# Mutating a minibinder against a CENP-V/GFA domain protein

The target was a CENP-V/GFA domain-containing protein from the Colletotrichum orbiculare species complex, and the binder was a 63-residue minibinder. All structures and binding outcomes here were computed, and none was measured.

Target sequence: MSADESAVTTGACSCGDIKYTFKGDALLTGLCHCLNCKRSSSNSFAANVIIPGETFQITSGKPTVYASNGGSGKETRLHFCGRCSSQIYAVSDVVPAFVFVKPGTFDDWELAQTKFKPKVEVWCARRLAWQAPVEGAASFDGNAPSEG

Starting design: DDDDDDDDDDDEAMARMLKAIARRIIEEARKNPESPENRQIIKYAEAMIESLEEFLRERRENG

A model of the two together, with the target as the first chain:
Amino acid sequence: MSADESAVTTGACSCGDIKYTFKGDALLTGLCHCLNCKRSSSNSFAANVIIPGETFQITSGKPTVYASNGGSGKETRLHFCGRCSSQIYAVSDVVPAFVFVKPGTFDDWELAQTKFKPKVEVWCARRLAWQAPVEGAASFDGNAPSEG
Amino acid sequence: DDDDDDDDDDDEAMARMLKAIARRIIEEARKNPESPENRQIIKYAEAMIESLEEFLRERRENG
Repeated sequence: MSADESAVTTGACSCGDIKYTFKGDALLTGLCHCLNCKRSSSNSFAANVIIPGETFQITSGKPTVYASNGGSGKETRLHFCGRCSSQIYAVSDVVPAFVFVKPGTFDDWELAQTKFKPKVEVWCARRLAWQAPVEGAASFDGNAPSEG
Repeated sequence: DDDDDDDDDDDEAMARMLKAIARRIIEEARKNPESPENRQIIKYAEAMIESLEEFLRERRENG
């Protein structure tokens, strides 16, 4: 018996065309405040629930893919609903065995504040000044301070 | 929009941060190694570290 079967998480895009599941716990939950994450999410930050890709599956629909490079040559692929624009998950060739699930799509929204509450924040040097840090989360500033 | 010229550094900085985070995850899970959940987390965190180390090694050799 798989130990993970009692811990299935489900989610969907806003219009319902795309649905997914994943099993088990996240390796990591966090917020990224980098500029690329802000632009791609049209938000103050991107929230990610990082899980092993082998535990994740699309159960309905087919996401549209936007591929980008961060200048390093390593590709990031954002999977989103082409009809309603909801971001579902991303993958990165830096860590290709993992899926970065977007917790705003959880069917049970409370999981994003309980089981999958952010435990880390990265690129905190770019956290907007009117946002408070997540209580209890480890903060990482980023590689270099912003140039003035 | 030149103020996003940190993108190359973002990947390497993110890799170093994720590696440090994954090491902390392993250290914490090893405090209760009898837990099947902790054993699984260690397995995944080690796999992530392996991918991150390969990425960082390639950057150093090519830089």

The starting design laid two helices against the target. In helix 1, D8 and D11 met the target's G71 and S72, while M14, M17, I21 and I25 covered a nonpolar patch formed by target L27, L28, V120, V122 and F140. In helix 2, Y44 and M48 shared the target's F98, S51 and L52 rested on its V95, and E58 formed a salt bridge with its K74. Each variant mutated the running best, initially this design, and was compared with it.

Variant 1. D10H changed a helix 1 aspartate that had rested against target W123. With this mutation, engagement with the target was predicted to be enhanced. H10 reached target C34, and binder D11 and A13 picked up target G70 and W123 respectively, although binder M17 lost target F140. A largely neutral ring probably suited these uncharged neighbours better than a short carboxylate. D10H was carried forward.

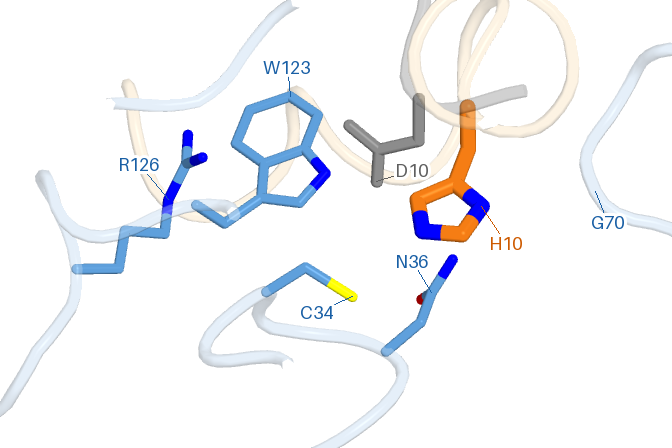
D10H near target C34 and W123, with the old side chain in gray, the new one in orange and target residues in blue. Only one of the repeated predictions is pictured each time, with dashes for its possible hydrogen bonds; a bond that most other predictions lack is treated as absent in the text.

Variant 2. Y44F and F55M altered two helix 2 aromatics. Y44 had touched target P52 and F98 and hydrogen-bonded to E54, while F55 had covered target S72, K74 and V94. With both in place, the binder was predicted to underperform the running best by a wide margin. F44 kept the ring contacts but had no hydroxyl for target E54, and M55 no longer reached target S72. Binder S51 traded target V95 for a hydrogen bond to the V94 backbone. Losing either the hydroxyl or the broad ring at 55 could explain the drop, and both mutations were discarded.

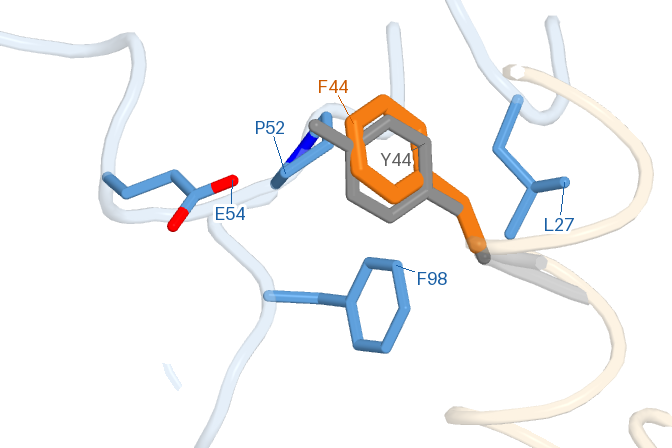
Y44F beside target P52, E54 and F98.

Variant 3. D11E lengthened a helix 1 residue that had touched target G70 and hydrogen-bonded to S72, and Q40R replaced a helix 2 glutamine with no lasting contact. Predicted affinity improved over the running best. E11 kept those partners and added hydrogen bonds to the backbone of target G71 and S72, and R40 formed a salt bridge with target E5. Binder D8 also engaged that loop, while binder E37 came near the like-charged target D25. The extra methylene plausibly brought the carboxylate within reach of the loop's amides, though the salt bridge may also have contributed. Both mutations were kept.

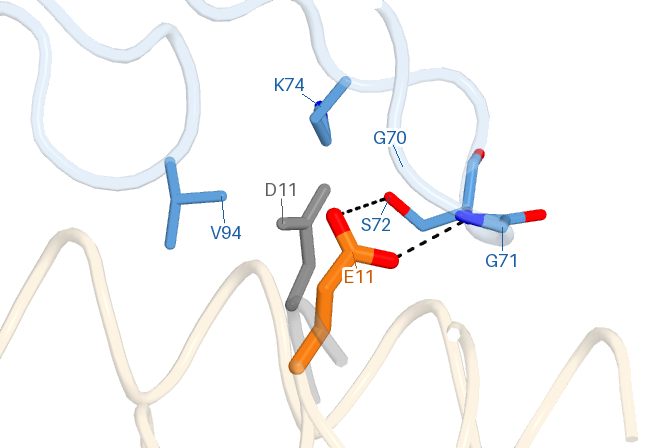
D11E at target G70, G71 and S72.

Variant 4. D8Y and M14R both fell in helix 1, where D8 had touched target G71 and hydrogen-bonded to the S72 backbone, and M14 had rested on target V122. The computed verdict was an impaired binder. Y8 found no stable partner, and R14 only grazed target C32, C34 and C37. Binder H10 also lost target C34, and binder E11 lost its bond to the G71 backbone. The bulkier pair seemed to unsettle this end of the helix, and neither was retained.

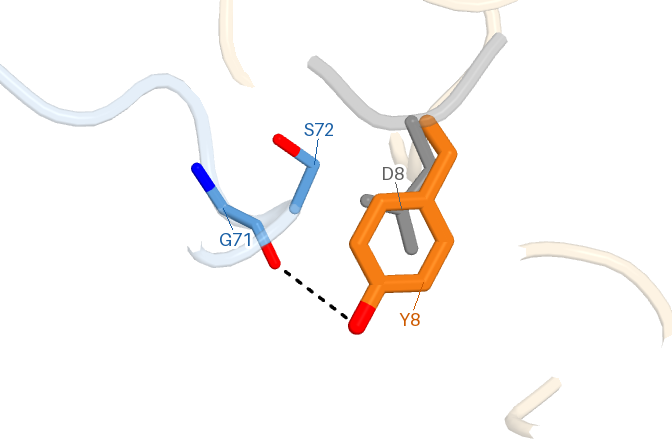
D8Y near target G71 and S72.

Variant 5. R24D replaced a helix 1 arginine lying against target F140, and F55A removed the helix 2 ring from target S72, K74 and V94. Binding was expected to decrease relative to the running best. D24 made no lasting contact, and A55 only brushed target K74 and V94. Both shorter side chains probably left surface uncovered, and the pair was dropped. Replacing F55 had now accompanied two predicted losses, though never alone.

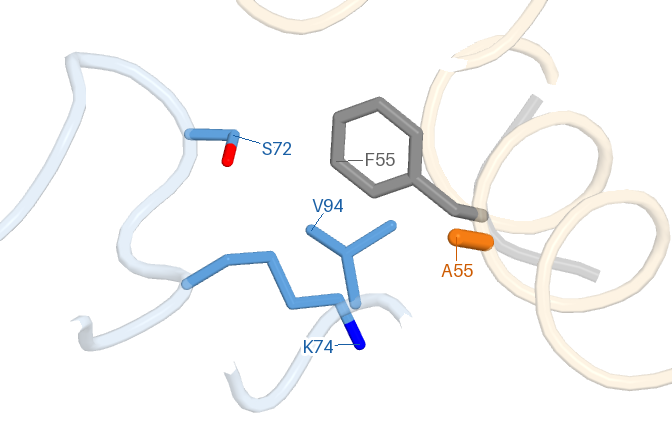
F55A opposite target S72, K74 and V94.

Variant 6. H10N and E11N changed neighbours in helix 1. In the running best, H10 touched target C34 and W123, hydrogen-bonding to the latter, and E11 held the target's G70–S72 loop. With two asparagines, engagement was predicted to be severely impaired. N10 scarcely reached target W123. N11 still hydrogen-bonded to target S72 and touched V94, but the backbone bonds were gone. Short amides apparently could not stand in for the ring and the long carboxylate, so both were rejected.

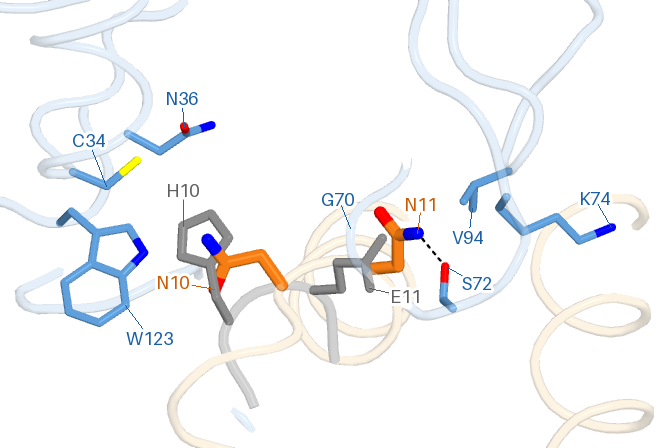
H10N and E11N among target C34, G70, S72, V94 and W123.

Variant 7. K19R and R23E changed helix 1 residues that had no persistent contact with the target. So modified, the binder matched the running best in predicted binding. Neither new side chain found a partner, which probably explains why even a charge reversal was tolerated. The running best stayed as it was.

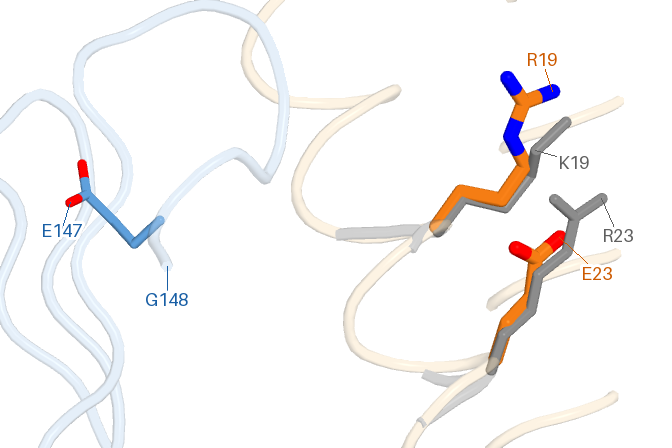
K19R and R23E with target E147 and G148.

Variant 8. D1G changed the binder's unengaged first residue, and S51Q lengthened a helix 2 serine that had touched target V95. Predicted affinity was retained from the running best. G1 stayed free, while Q51 spread over target V95, P96 and A97 and hydrogen-bonded to the A97 backbone. Binder M17 also gained target A144. The added contacts brought no evident benefit, and the pair was not adopted.

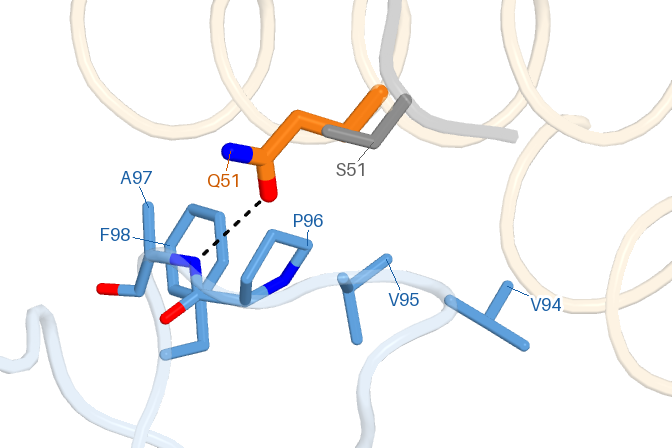
S51Q beside target V95, P96 and A97.

Variant 9. S51Q came alone this time, again replacing the serine against target V95. The modelled verdict was an equivalent binder. Q51 made the same contacts as before, so D1G had apparently not been hiding a gain. The new hydrogen bond may only have repaid the cost of shedding water and ordering a flexible side chain. S51 remained.

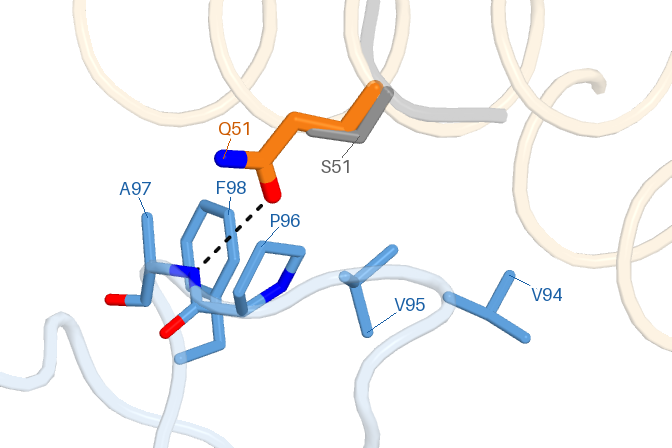
S51Q on its own, with target V94 through F98.

Variant 10. M14Q replaced the helix 1 methionine on target V122, and A47I enlarged a helix 2 alanine that had only skimmed target F98. Binding was expected to increase relative to the running best. Q14 hydrogen-bonded to target W123, and I47 settled against target F98. Glutamine offered a polar tip at roughly methionine's length, unlike the longer, charged arginine tried earlier, while isoleucine supplied nonpolar bulk beside an aromatic ring. Either could account for the gain, and both were carried forward.

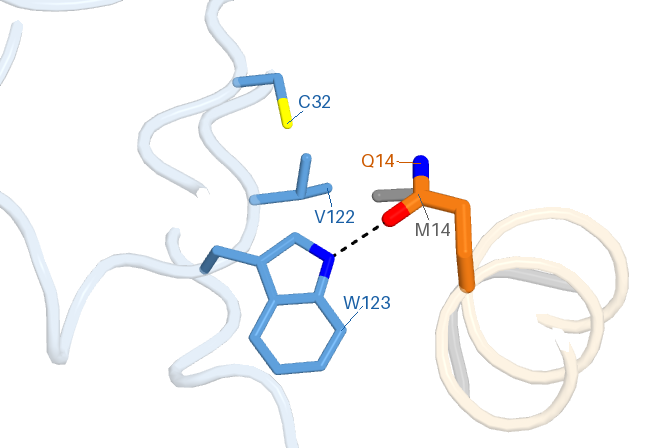
M14Q near target V122 and W123.

Variant 11. D7K reversed a charge in the binder's N-terminal loop, where D7 had no regular partner, and S51Q again replaced the serine on target V95. Engagement was predicted to be preserved. K7 touched target G70, Q51 repeated its contacts with target V95 through A97, and binder R59 met target S72. Glutamine at 51 thus seemed no more useful in the updated design, and neither mutation was kept.

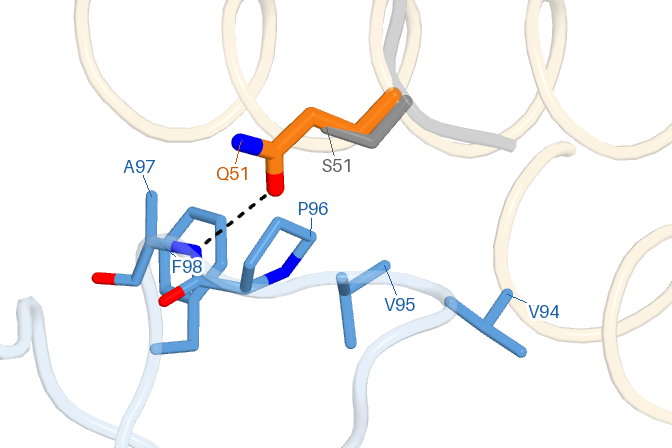
S51Q alongside target V95, P96, A97 and F98.

Variant 12. D7K, at the same free loop position, was paired with I41M in helix 2, where I41 had only grazed target L27. In the calculation, this binder matched the running best. K7 just brushed target G71, and M41 made fuller contact with target L27. Binder I25 and M48 already covered that leucine, perhaps leaving little to gain. Both mutations were set aside.

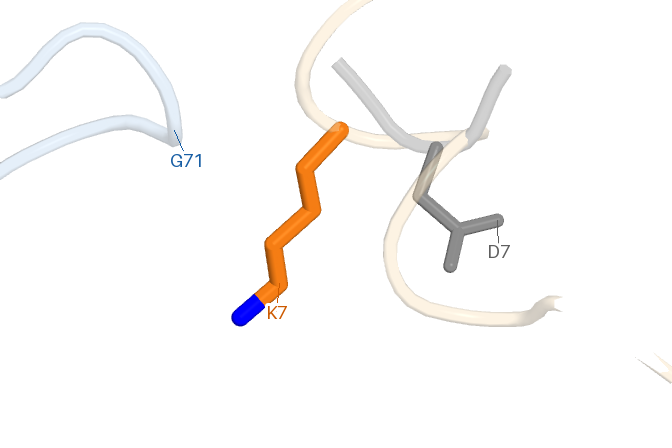
D7K near target G71, with the old binder laid onto the new pose.

Variant 13. D7K was combined with N62R at the far end of helix 2, and neither original residue had held a target contact. Computed affinity stayed at the level of the running best. K7 lay against target G70 and binder D3 touched target L35, while R62 remained free. These contacts from the binder's tail were probably too loose to matter, and the running best was unchanged.

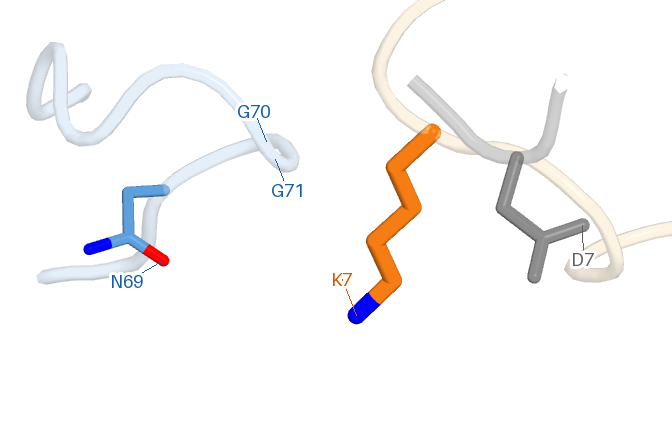
D7K near target N69, G70 and G71, with the old binder superposed on the new pose.

Variant 14. A13Q enlarged a helix 1 alanine against target W123, and E37Y replaced the helix 2 glutamate near target D25. The predicted verdict was an equivalent binder. Q13 kept target W123, Y37 rested on target D25, and binder I41 reached target L27. Removing a like-charge pairing might have been expected to help, but water may already have screened it. Neither mutation went forward.

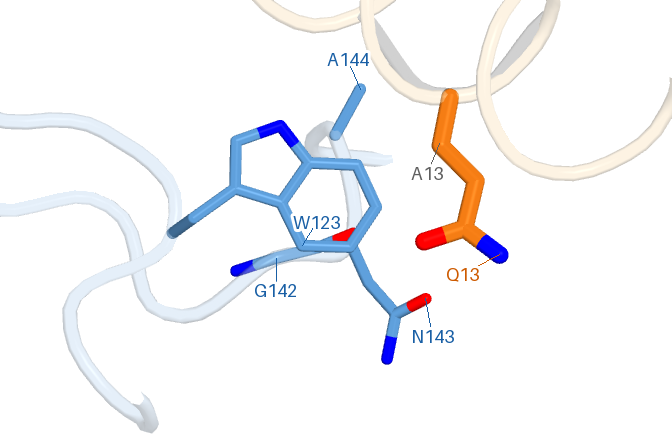
A13Q beside target W123, G142, N143 and A144.

Variant 15. D7K alone replaced the unengaged loop aspartate. Binding was expected to stay level with the running best. K7 now touched target G71. Its drift between target G70 and G71 across variants suggested a mobile side chain with no fixed site, and D7 stayed.

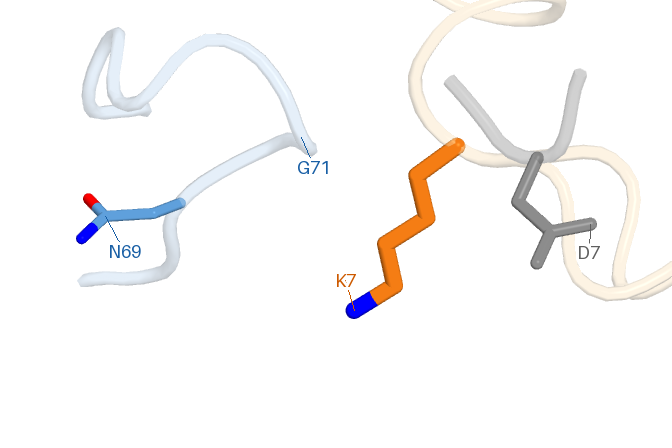
D7K on its own near target N69 and G71, with the old binder overlaid on the new pose.

Variant 16. I41M and N62R came together in helix 2, where I41 had skimmed target L27 and N62 had touched nothing consistently. Engagement was predicted to be preserved. M41 again lay against target L27, and R62 again found no partner. Both positions appeared tolerant, and the pair was not taken up.

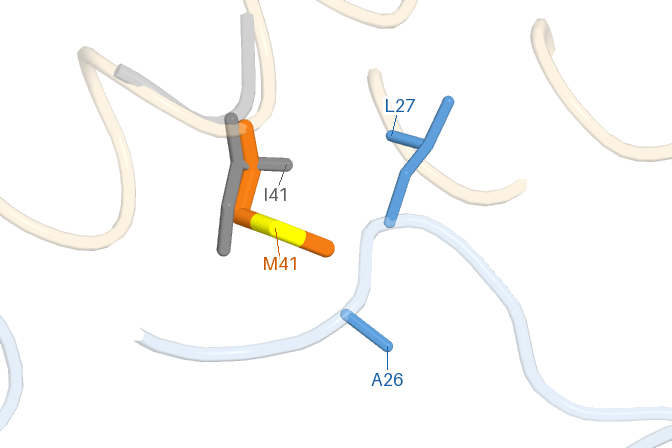
I41M beside target A26 and L27.

Variant 17. D7K, at the free loop position, accompanied R59M in helix 2, where R59 had only brushed target S72. The binder was predicted to match the running best. K7 grazed target G71, and M59 rested on target S72. A small polar serine presumably offered methionine little nonpolar surface to bury. Neither mutation was retained.

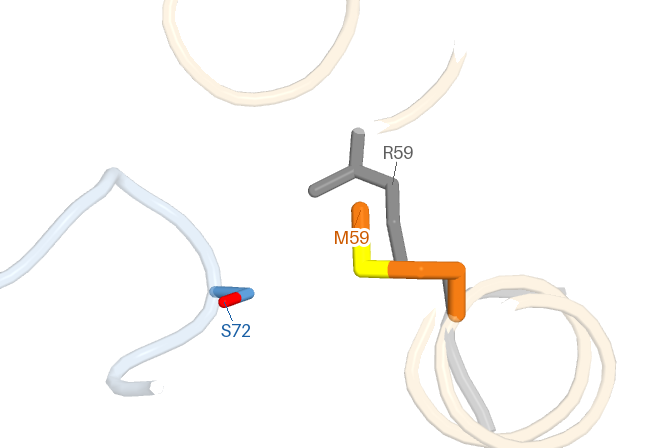
R59M next to target S72.

Variant 18. A20E replaced a helix 1 alanine touching target P145, and E37Y again replaced the glutamate near target D25. Modelled affinity was retained from the running best. E20 lost the proline, while Y37 touched target A3 and D25. Binder I41 gained target L27, and binder D8 lost target G71. These changes may have cancelled or simply been minor, and the running best stood.

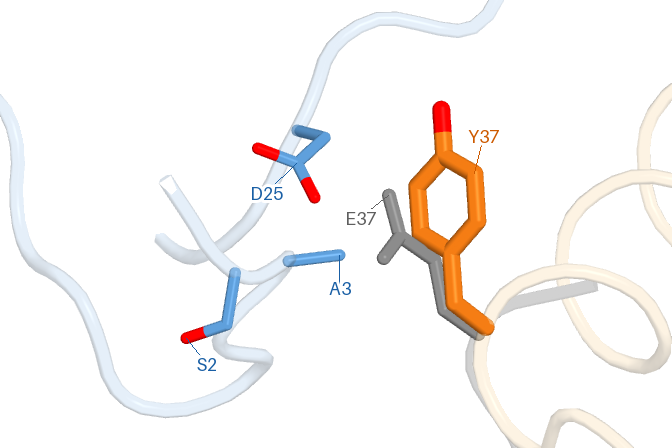
E37Y near target S2, A3 and D25.

Variant 19. E11Q neutralized the helix 1 glutamate holding the target's G70–S72 loop, and M48A shortened the helix 2 methionine spanning target L27 and F98. The computed verdict was a greatly impaired binder. Q11 left its former partners and hydrogen-bonded to the backbone of target K74, while A48 kept only target F98. Binder A13 and Q14 lost their interactions with target W123, and binder F55 lost target S72. Removing the carboxylate, hollowing the nonpolar contact, or both probably disturbed the wider fit. Both mutations were discarded.

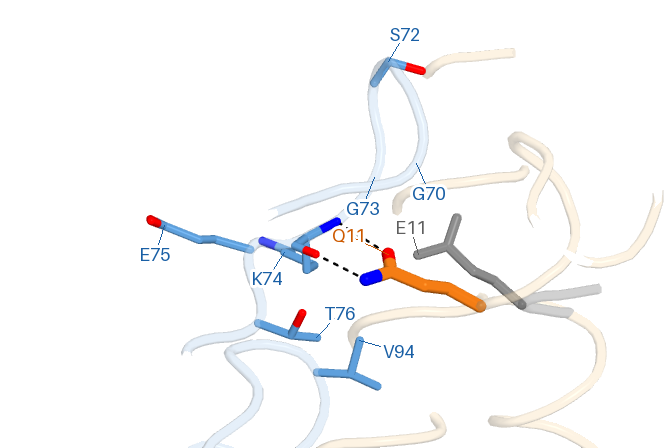
E11Q among target G70, S72, K74 and V94.

The best design overall was variant 10, carrying D10H, D11E, M14Q, Q40R and A47I. It was predicted to bind far better than the start, with a confidently modelled interface, although R40's salt bridge with target E5 did not persist in the final model.

Final design: DDDDDDDDDHEEAQARMLKAIARRIIEEARKNPESPENRRIIKYAEIMIESLEEFLRERRENG

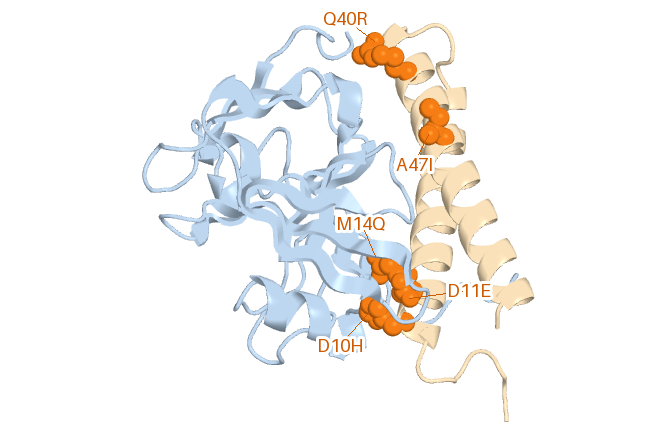
The final complex, with the target in pale blue, the binder in pale orange and side chains that differ from the start as orange spheres.

For this target, the predictions favored histidine at binder position 10, beside target C34 and W123, and glutamate at 11, with the length and charge to hold the target's G70–S72 loop. Only the histidine's benefit was isolated. Glutamine at 14, bonding to target W123, and isoleucine at 47, against target F98, were favored as a pair. Nonpolar M17, I21 and I25 covered the target's hydrophobic patch but were never varied. On helix 2, the predictions favored keeping a hydroxyl-bearing ring at 44 for target E54, a long nonpolar side chain at 48 for target L27 and F98, and an aromatic at 55 for target S72, K74 and V94.

They argued against neutral amides at 11, asparagine at 10, tyrosine at 8 with arginine at 14, and trimming the side chains at 24, 44, 48 or 55, though all of this evidence came from paired mutations. Added contacts at 7, 37, 41, 51 and 59 left predicted binding about the same, so the predictions favored a close chemical fit at the main contact sites over more contacts around them.